Mutations in an antibody Fv directed at staphostatin B

Staphostatin B is a bacterial protein that inhibits a staphylococcal cysteine protease. The binder is an antibody Fv, with its heavy and light chains each numbered sequentially.

Target sequence: MYQLHFIHINDDALTLTKSKQDTIHLFIGNWINPSAQKSISIRTGVDTNHNQYQILQIDTEHQRIKLTSEEDPQLMYILDYEDTNHIFIQTSVKNSYGTSRPIRYEKF

Starting design: VH: EVQLQQSGAELARPGASVKLSCKASGYTFTKYGIQWVKQRPGQGLEWIGAIFPKDGETRYIQNFKGKATLTADKSSSTAYMQLSSLASEDSAVYYCAREDFLSSGSITDYWGQGTSVTVSS VL: DIVMTQSPASLSMAIGEKVTIRCITSTDVGKDVNWYQQKPGEPPKLLISETTKLQPGVPSRFSSSGYGTDFVFTIENMLSEDVADYYCLQDLYYPYTFGGGTKLEIK

Here is the predicted structure of the unmutated complex.
Amino acid sequence: MYQLHFIHINDDALTLTKSKQDTIHLFIGNWINPSAQKSISIRTGVDTNHNQYQILQIDTEHQRIKLTSEEDPQLMYILDYEDTNHIFIQTSVKNSYGTSRPIRYEKF
Amino acid sequence: EVQLQQSGAELARPGASVKLSCKASGYTFTKYGIQWVKQRPGQGLEWIGAIFPKDGETRYIQNFKGKATLTADKSSSTAYMQLSSLASEDSAVYYCAREDFLSSGSITDYWGQGTSVTVSS
Amino acid sequence: DIVMTQSPASLSMAIGEKVTIRCITSTDVGKDVNWYQQKPGEPPKLLISETTKLQPGVPSRFSSSGYGTDFVFTIENMLSEDVADYYCLQDLYYPYTFGGGTKLEIK
């Protein structure tokens, strides 16, 4: 059984260029890592269940975004695009041990 | 076949700098990380740091910040480590190794042959 | 940084005996512990990844178990070719960290 996690990206507070919007859209969808038995749903919009994430950075050149949790501001995710079926996710907790290695997720 | 070919042995004086190379072949250089590991004679393995050739991002263990500088050249598929302000404790074998993000996160068994650095007064 | 406490530092075993090496991590690393074997003059060789994944060509007498902070590596029926140094590594968080190593010798 997979652990399901939701990431709702709050993009309402930002005026985004088309290229930045396109970069965010690379990550929208449902993603799994079978080895870790984890799944992640990435969406835009507001979630009443405290799964909101603020955008810290959009790197259109490297197809990367950095997010911080609104519920836990010390928690950061780094999302890297590989291709239409694969992304990498790194987790970082501020003032703790370092950033995780890139962990690969596949689209389902 | 995946290969990591390291540069030859270095002999240096205290206070000098050396630049070691690690040339990758047999795979897409920008899709994998390159790690560096130190081993002094008769001692254990010490992780130094990693570089991601795609964007040049680096990670270092604290003891090697300011000592080691990792770079990569995408056009030649070569990673470099510069060691500065050499001292006797820097005399060691230095390995490069490929970090495979496409499998379950393990370090693969693709290591360079090692480069010996000797610092002598 | 995550500290990997590996024990024992050295071990002398007779052929056919069971070898046990432990690694304790300073924080939860899930199943992200790897085991390496190193013989003199050679680079390290990966034996086991993700605590239990035996690498291709590695004999089944090698095994490992654990989760979180407490990990055990085992060689059943030690052979002379198993004389080497052994290292655990956590690879969940940067910087990666090795255990101090275990020198395995024939008694």

The site comprises the target's Y97 to P102 loop, neighbouring strands bearing R64, D80, F88, Q90 and R104, and the outlying S35 and H62. Binder residues are labelled heavy or light throughout, and unlabelled residues belong to the target. All structures and binding outcomes here are computed, not measured.

Round 1. The mutant light D91N + Y93W is classed as affinity-enhancing by prediction. Light 91 keeps its backbone hydrogen bond to R101. In the same CDR-L3 loop, the tryptophan retains the tyrosine's contacts with Y97 and S100 and extends to T91, V93 and T99. The broader ring plausibly buries more surface, although neither mutation is tested alone. Both are carried forward.

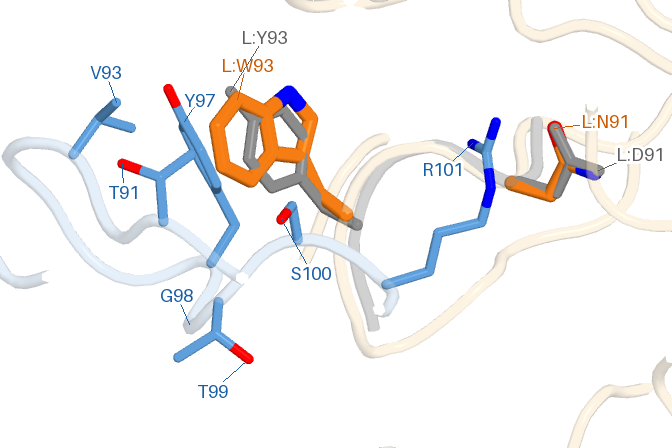
Light D91N + Y93W near target T91, V93 and Y97 to R101, with old side chains gray, new ones orange and target residues blue. Throughout, dashed lines are the polar contacts of just the one model drawn; the text follows the consensus of the predictions, so the two can differ.

Round 2. Light K31N, in CDR-L1, leaves the modelled hold on the target neither tighter nor looser. The lysine donates a hydrogen bond to the backbone of S35, whereas the shorter asparagine only grazes that residue. The bond appears dispensable, and the mutation is not adopted.

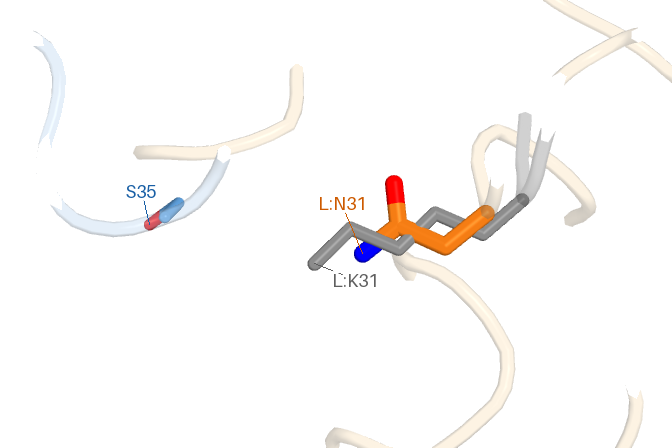
Light K31N beside target S35.

Round 3. In the heavy S106K variant, predicted binding is about as strong as in the best design so far. The CDR-H3 serine rests against R101, but the lysine finds no lasting partner, and heavy S104 loses its hydrogen bond to S35. Neither contact seems to contribute much. The serine stays.

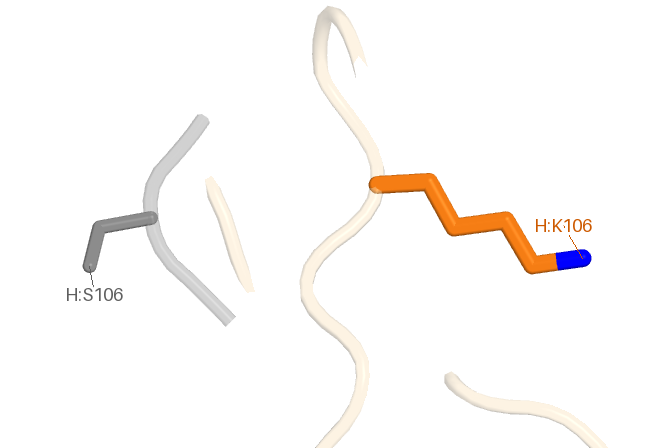
Heavy S106K, with the old binder overlaid on the new pose and no target residue near enough to draw.

Round 4. With light P95T, expected affinity falls sharply. The proline makes no stable contact with the target, yet without it the complex cannot be modelled with confidence. Its ring restricts the backbone and may shape CDR-L3 for its contacts with T99 to R101. Proline is retained.

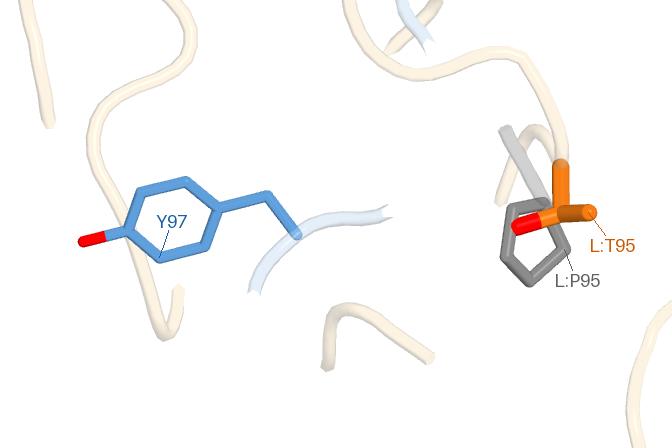
Light P95T, shown with target Y97.

Round 5. For heavy S104L + S106W, computed binding is steady. The leucine exchanges a hydrogen bond to S35 for packing against R104, and the tryptophan gives up the serine's contact with R101. Light K53 meanwhile bonds to S35. These exchanges may roughly cancel, and the pair is set aside.

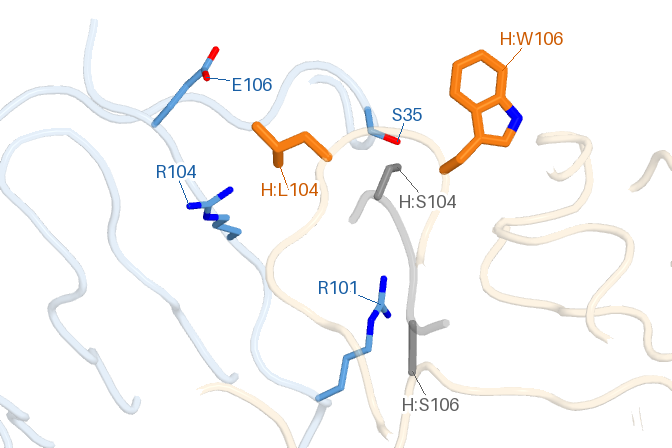
Heavy S104L + S106W with target S35, R101, R104 and E106.

Round 6. Heavy F52L + light P95I is predicted to be strongly affinity-reducing. In CDR-H2, heavy F52 lies against P102, a favorable pairing of aromatic and proline rings that leucine does not reproduce. The isoleucine, like the proline it replaces, makes no stable contact, but light W93 loses T91. Given round 4, an altered CDR-L3 shape could suffice to explain the decline. Neither mutation is kept.

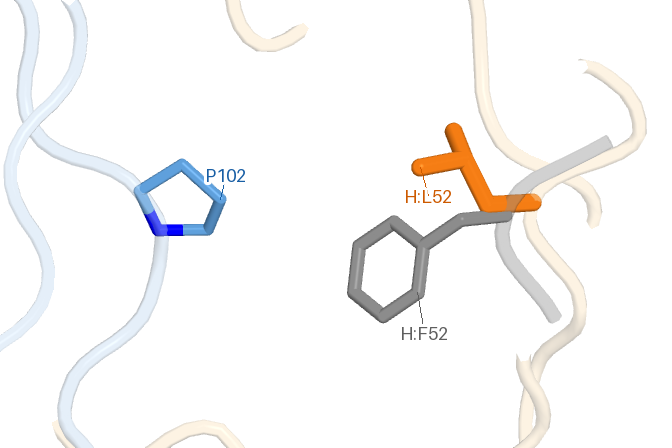
Heavy F52L near target P102.

Round 7. Heavy F52H + light D32L makes the modelled hold much looser. The histidine loses P102, and the leucine replaces a CDR-L1 salt bridge to R101 with glancing contacts to R101 and I103. A new heavy K54 salt bridge to D80 and a heavy D100 backbone bond to R101 do not compensate. Removing the arginine's countercharge is probably costly, but the two effects cannot be separated. The pair is discarded.

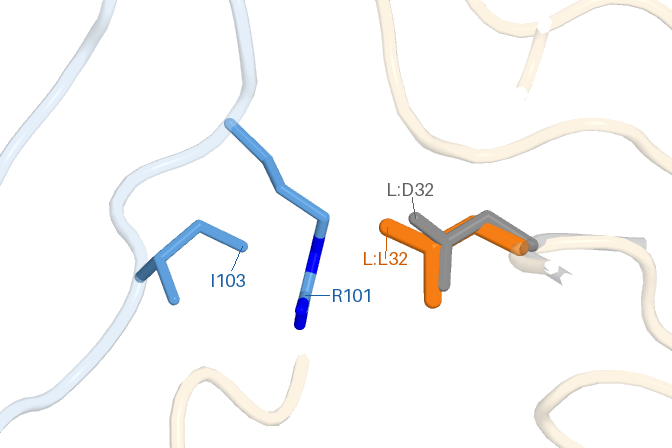
Light D32L beside target R101 and I103.

Round 8. In the heavy E99Y + F101Y variant, predicted binding is weaker than in the best design so far. Heavy 99 only brushes R101 with either side chain, and heavy 101 still packs against F88 and P102. Further along CDR-H3, heavy L102 loses R104 and heavy S104 loses S35. The loop may have shifted, or the acid near R101 may be missed. Both original residues remain.

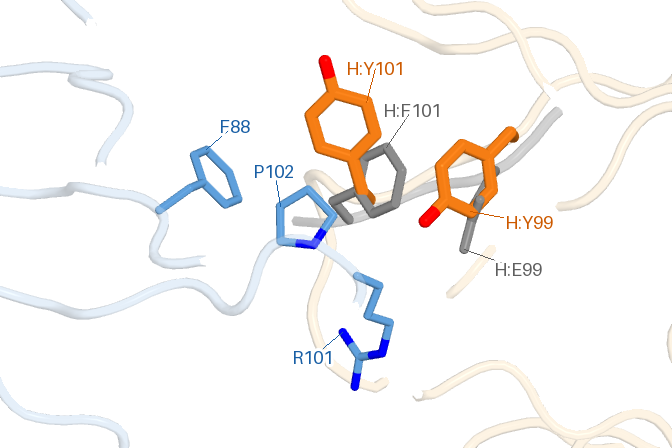
Heavy E99Y + F101Y with target F88, R101 and P102.

Round 9. With heavy L102I + light L92A, expected affinity falls. The isoleucine stays against R104 and adds a backbone hydrogen bond to it, while the alanine preserves the main-chain bond to R101. Light E50 gains a salt bridge to R101 and light K53 a bond to S35, but heavy F52 loses P102 and heavy S104 loses S35. These mixed changes do not clearly explain the result, and neither mutation is taken up.

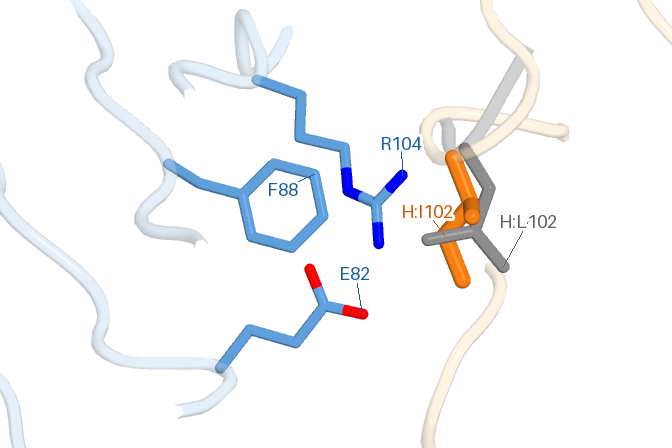
Heavy L102I near target E82, F88 and R104.

Round 10. For heavy R59Y, in CDR-H2, computed binding is higher. The arginine scarcely reaches Q90 and T99, whereas the tyrosine hydrogen-bonds to Q90 and packs against T99. Heavy K54 also gains hydrogen bonds with H62. A rigid ring with a polar tip seems to suit this uncharged patch better than a flexible cation. The mutation joins the best design so far.

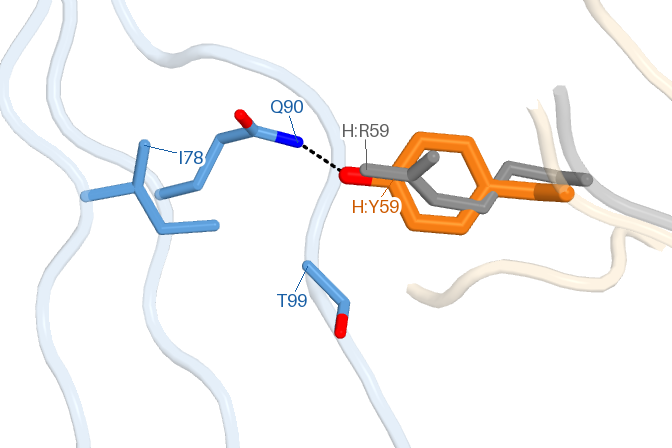
Heavy R59Y with target I78, Q90 and T99.

Round 11. Heavy F101Y + light Y94F is classed as affinity-neutral by prediction. Light F94 keeps the backbone bond to T99 and the packing on S100, R101 and P102, so the hydroxyl appears unnecessary. Heavy 101 retains F88 but loses R101 and P102, heavy L102 gains F88, and heavy K54 loses a bond and packing with H62. This tolerance of heavy F101Y tentatively implicates heavy E99Y in round 8. The pair is not retained.

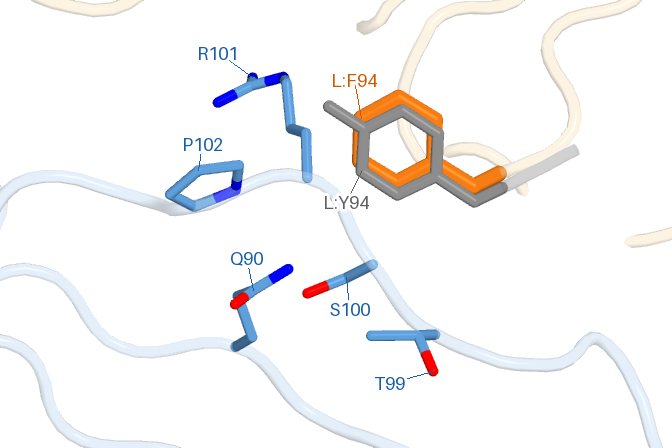
Light Y94F against target Q90 and T99 to P102.

Round 12. Heavy D55A + L102F tightens the modelled hold. The CDR-H2 aspartate touches H62 and forms a salt bridge with R64, but lies close to the like-charged D80. Alanine packs against H62 and R64 without that repulsion. In CDR-H3, the phenylalanine spans E82, F88 and R104, where leucine only skims R104. Heavy K54 gains a bond to the Y81 backbone and heavy E57 a salt bridge to K66. Either charge relief or added packing could be responsible, and both mutations are carried forward.

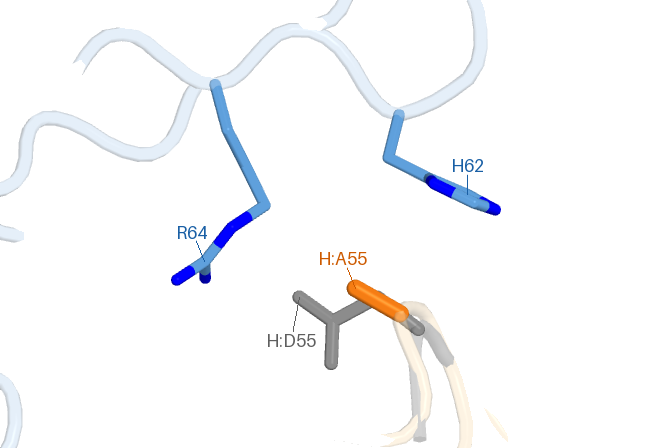
Heavy D55A beside target H62 and R64.

Round 13. The heavy S106Y variant is predicted to bind about as strongly as the best design so far. The serine's contact with R101 disappears, as does the light E50 bond to S35. Like lysine and tryptophan, tyrosine finds no partner here, so bulk seems to offer nothing. Serine is kept.

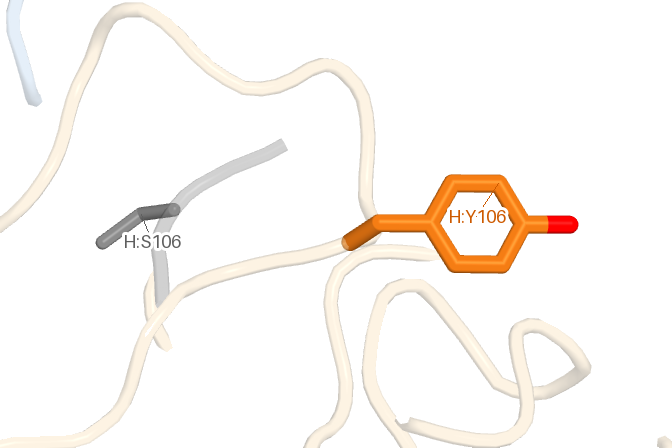
Heavy S106Y, with the old binder superposed on the new pose and no target residue within drawing range.

Round 14. With heavy Y59T + light Y94H, expected affinity drops steeply. The short threonine loses both Q90 and T99. The histidine keeps the backbone bond to T99 but no longer packs against S100, R101 or P102. The loss of two large rings around the target loop is the likely cause, in unknown shares. Both tyrosines stay.

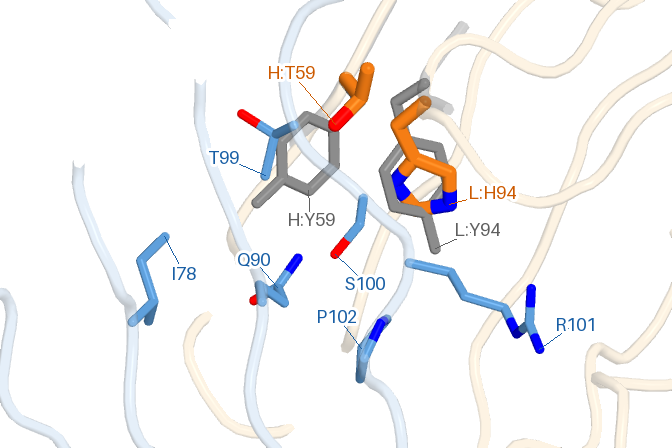
Heavy Y59T + light Y94H with target I78, Q90 and T99 to P102.

Round 15. For light Y96E, computed binding is lower. The CDR-L3 tyrosine packs against R101, possibly through a cation–π interaction, whereas the glutamate makes no lasting contact. An opposite charge apparently cannot replace a well-placed ring, and the mutation is dropped.

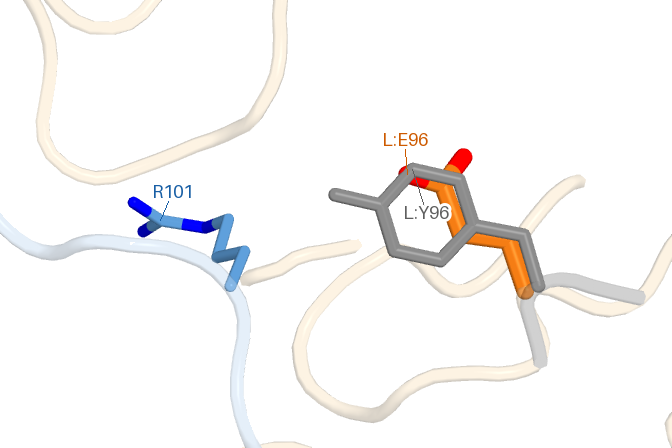
Light Y96E near target R101.

Round 16. Heavy F102I + light T27I is predicted to be affinity-neutral. Heavy 102 trades packing on E82, F88 and R104 for a backbone bond to R104, while light 27, in CDR-L1, touches Y97 with either side chain. Unless light T27I masks a loss, the phenylalanine is not essential. The design is left unchanged.

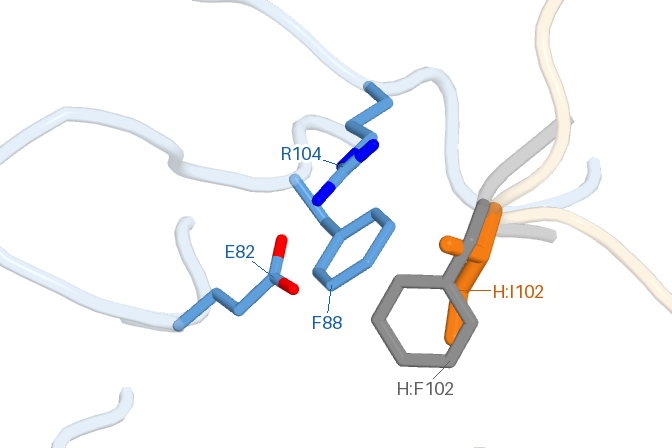
Heavy F102I with target E82, F88 and R104.

Round 17. Heavy F102I + light Y94D loosens the modelled hold greatly. No reliable pose emerges, so neither the heavy F102 packing nor the light Y94 contacts with T99 to P102 can be followed. Since heavy F102I is tolerated in round 16, the likelier cause is the small, charged aspartate replacing a ring. The pair is rejected.

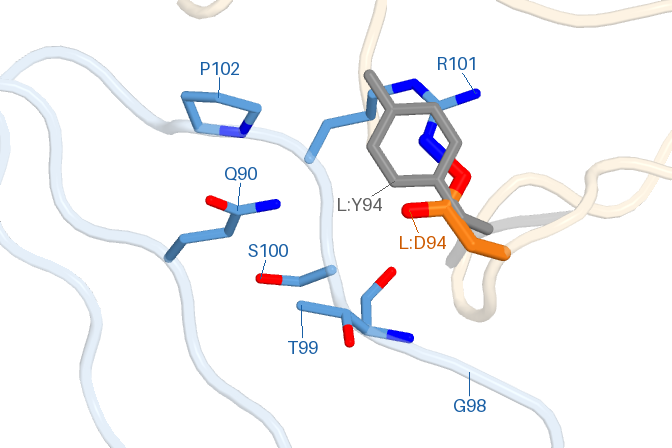
Light Y94D with target Q90 and G98 to P102.

The best design overall is that of round 12, carrying heavy D55A + R59Y + L102F and light D91N + Y93W. It is predicted to bind far better than the starting design, with a confidently modelled interface.

Final design: VH: EVQLQQSGAELARPGASVKLSCKASGYTFTKYGIQWVKQRPGQGLEWIGAIFPKAGETYYIQNFKGKATLTADKSSSTAYMQLSSLASEDSAVYYCAREDFFSSGSITDYWGQGTSVTVSS VL: DIVMTQSPASLSMAIGEKVTIRCITSTDVGKDVNWYQQKPGEPPKLLISETTKLQPGVPSRFSSSGYGTDFVFTIENMLSEDVADYYCLQNLWYPYTFGGGTKLEIK

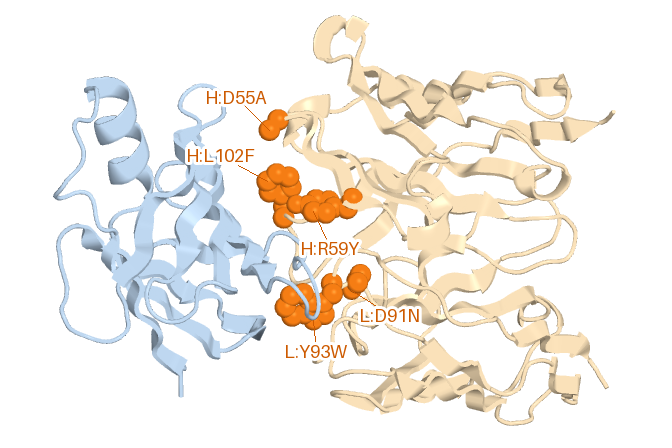
The final complex, with the target pale blue, the binder pale orange and side chains that differ from the start as orange spheres.

The predictions favor a binder that surrounds the target's Y97 to P102 loop with aromatic rings: tryptophan at light 93, tyrosine or phenylalanine at light 94, and tyrosine at light 96 and heavy 59, the last bonding to Q90. Backbone hydrogen bonds from light 91, 92 and 94 anchor this loop, probably supported by proline at light 95. The better designs also keep light D32 paired with R101, heavy F52 against P102 and a ring at heavy 101 against F88. They place a small, neutral residue at heavy 55 and a hydrophobic one at heavy 102, although these preferences rest on paired mutations.

The predictions argue against replacing light P95, putting acids at light 94 or 96, or shrinking the rings around the target loop. Larger residues at heavy 106 bring no computed benefit, and individual hydrogen bonds to S35 appear expendable.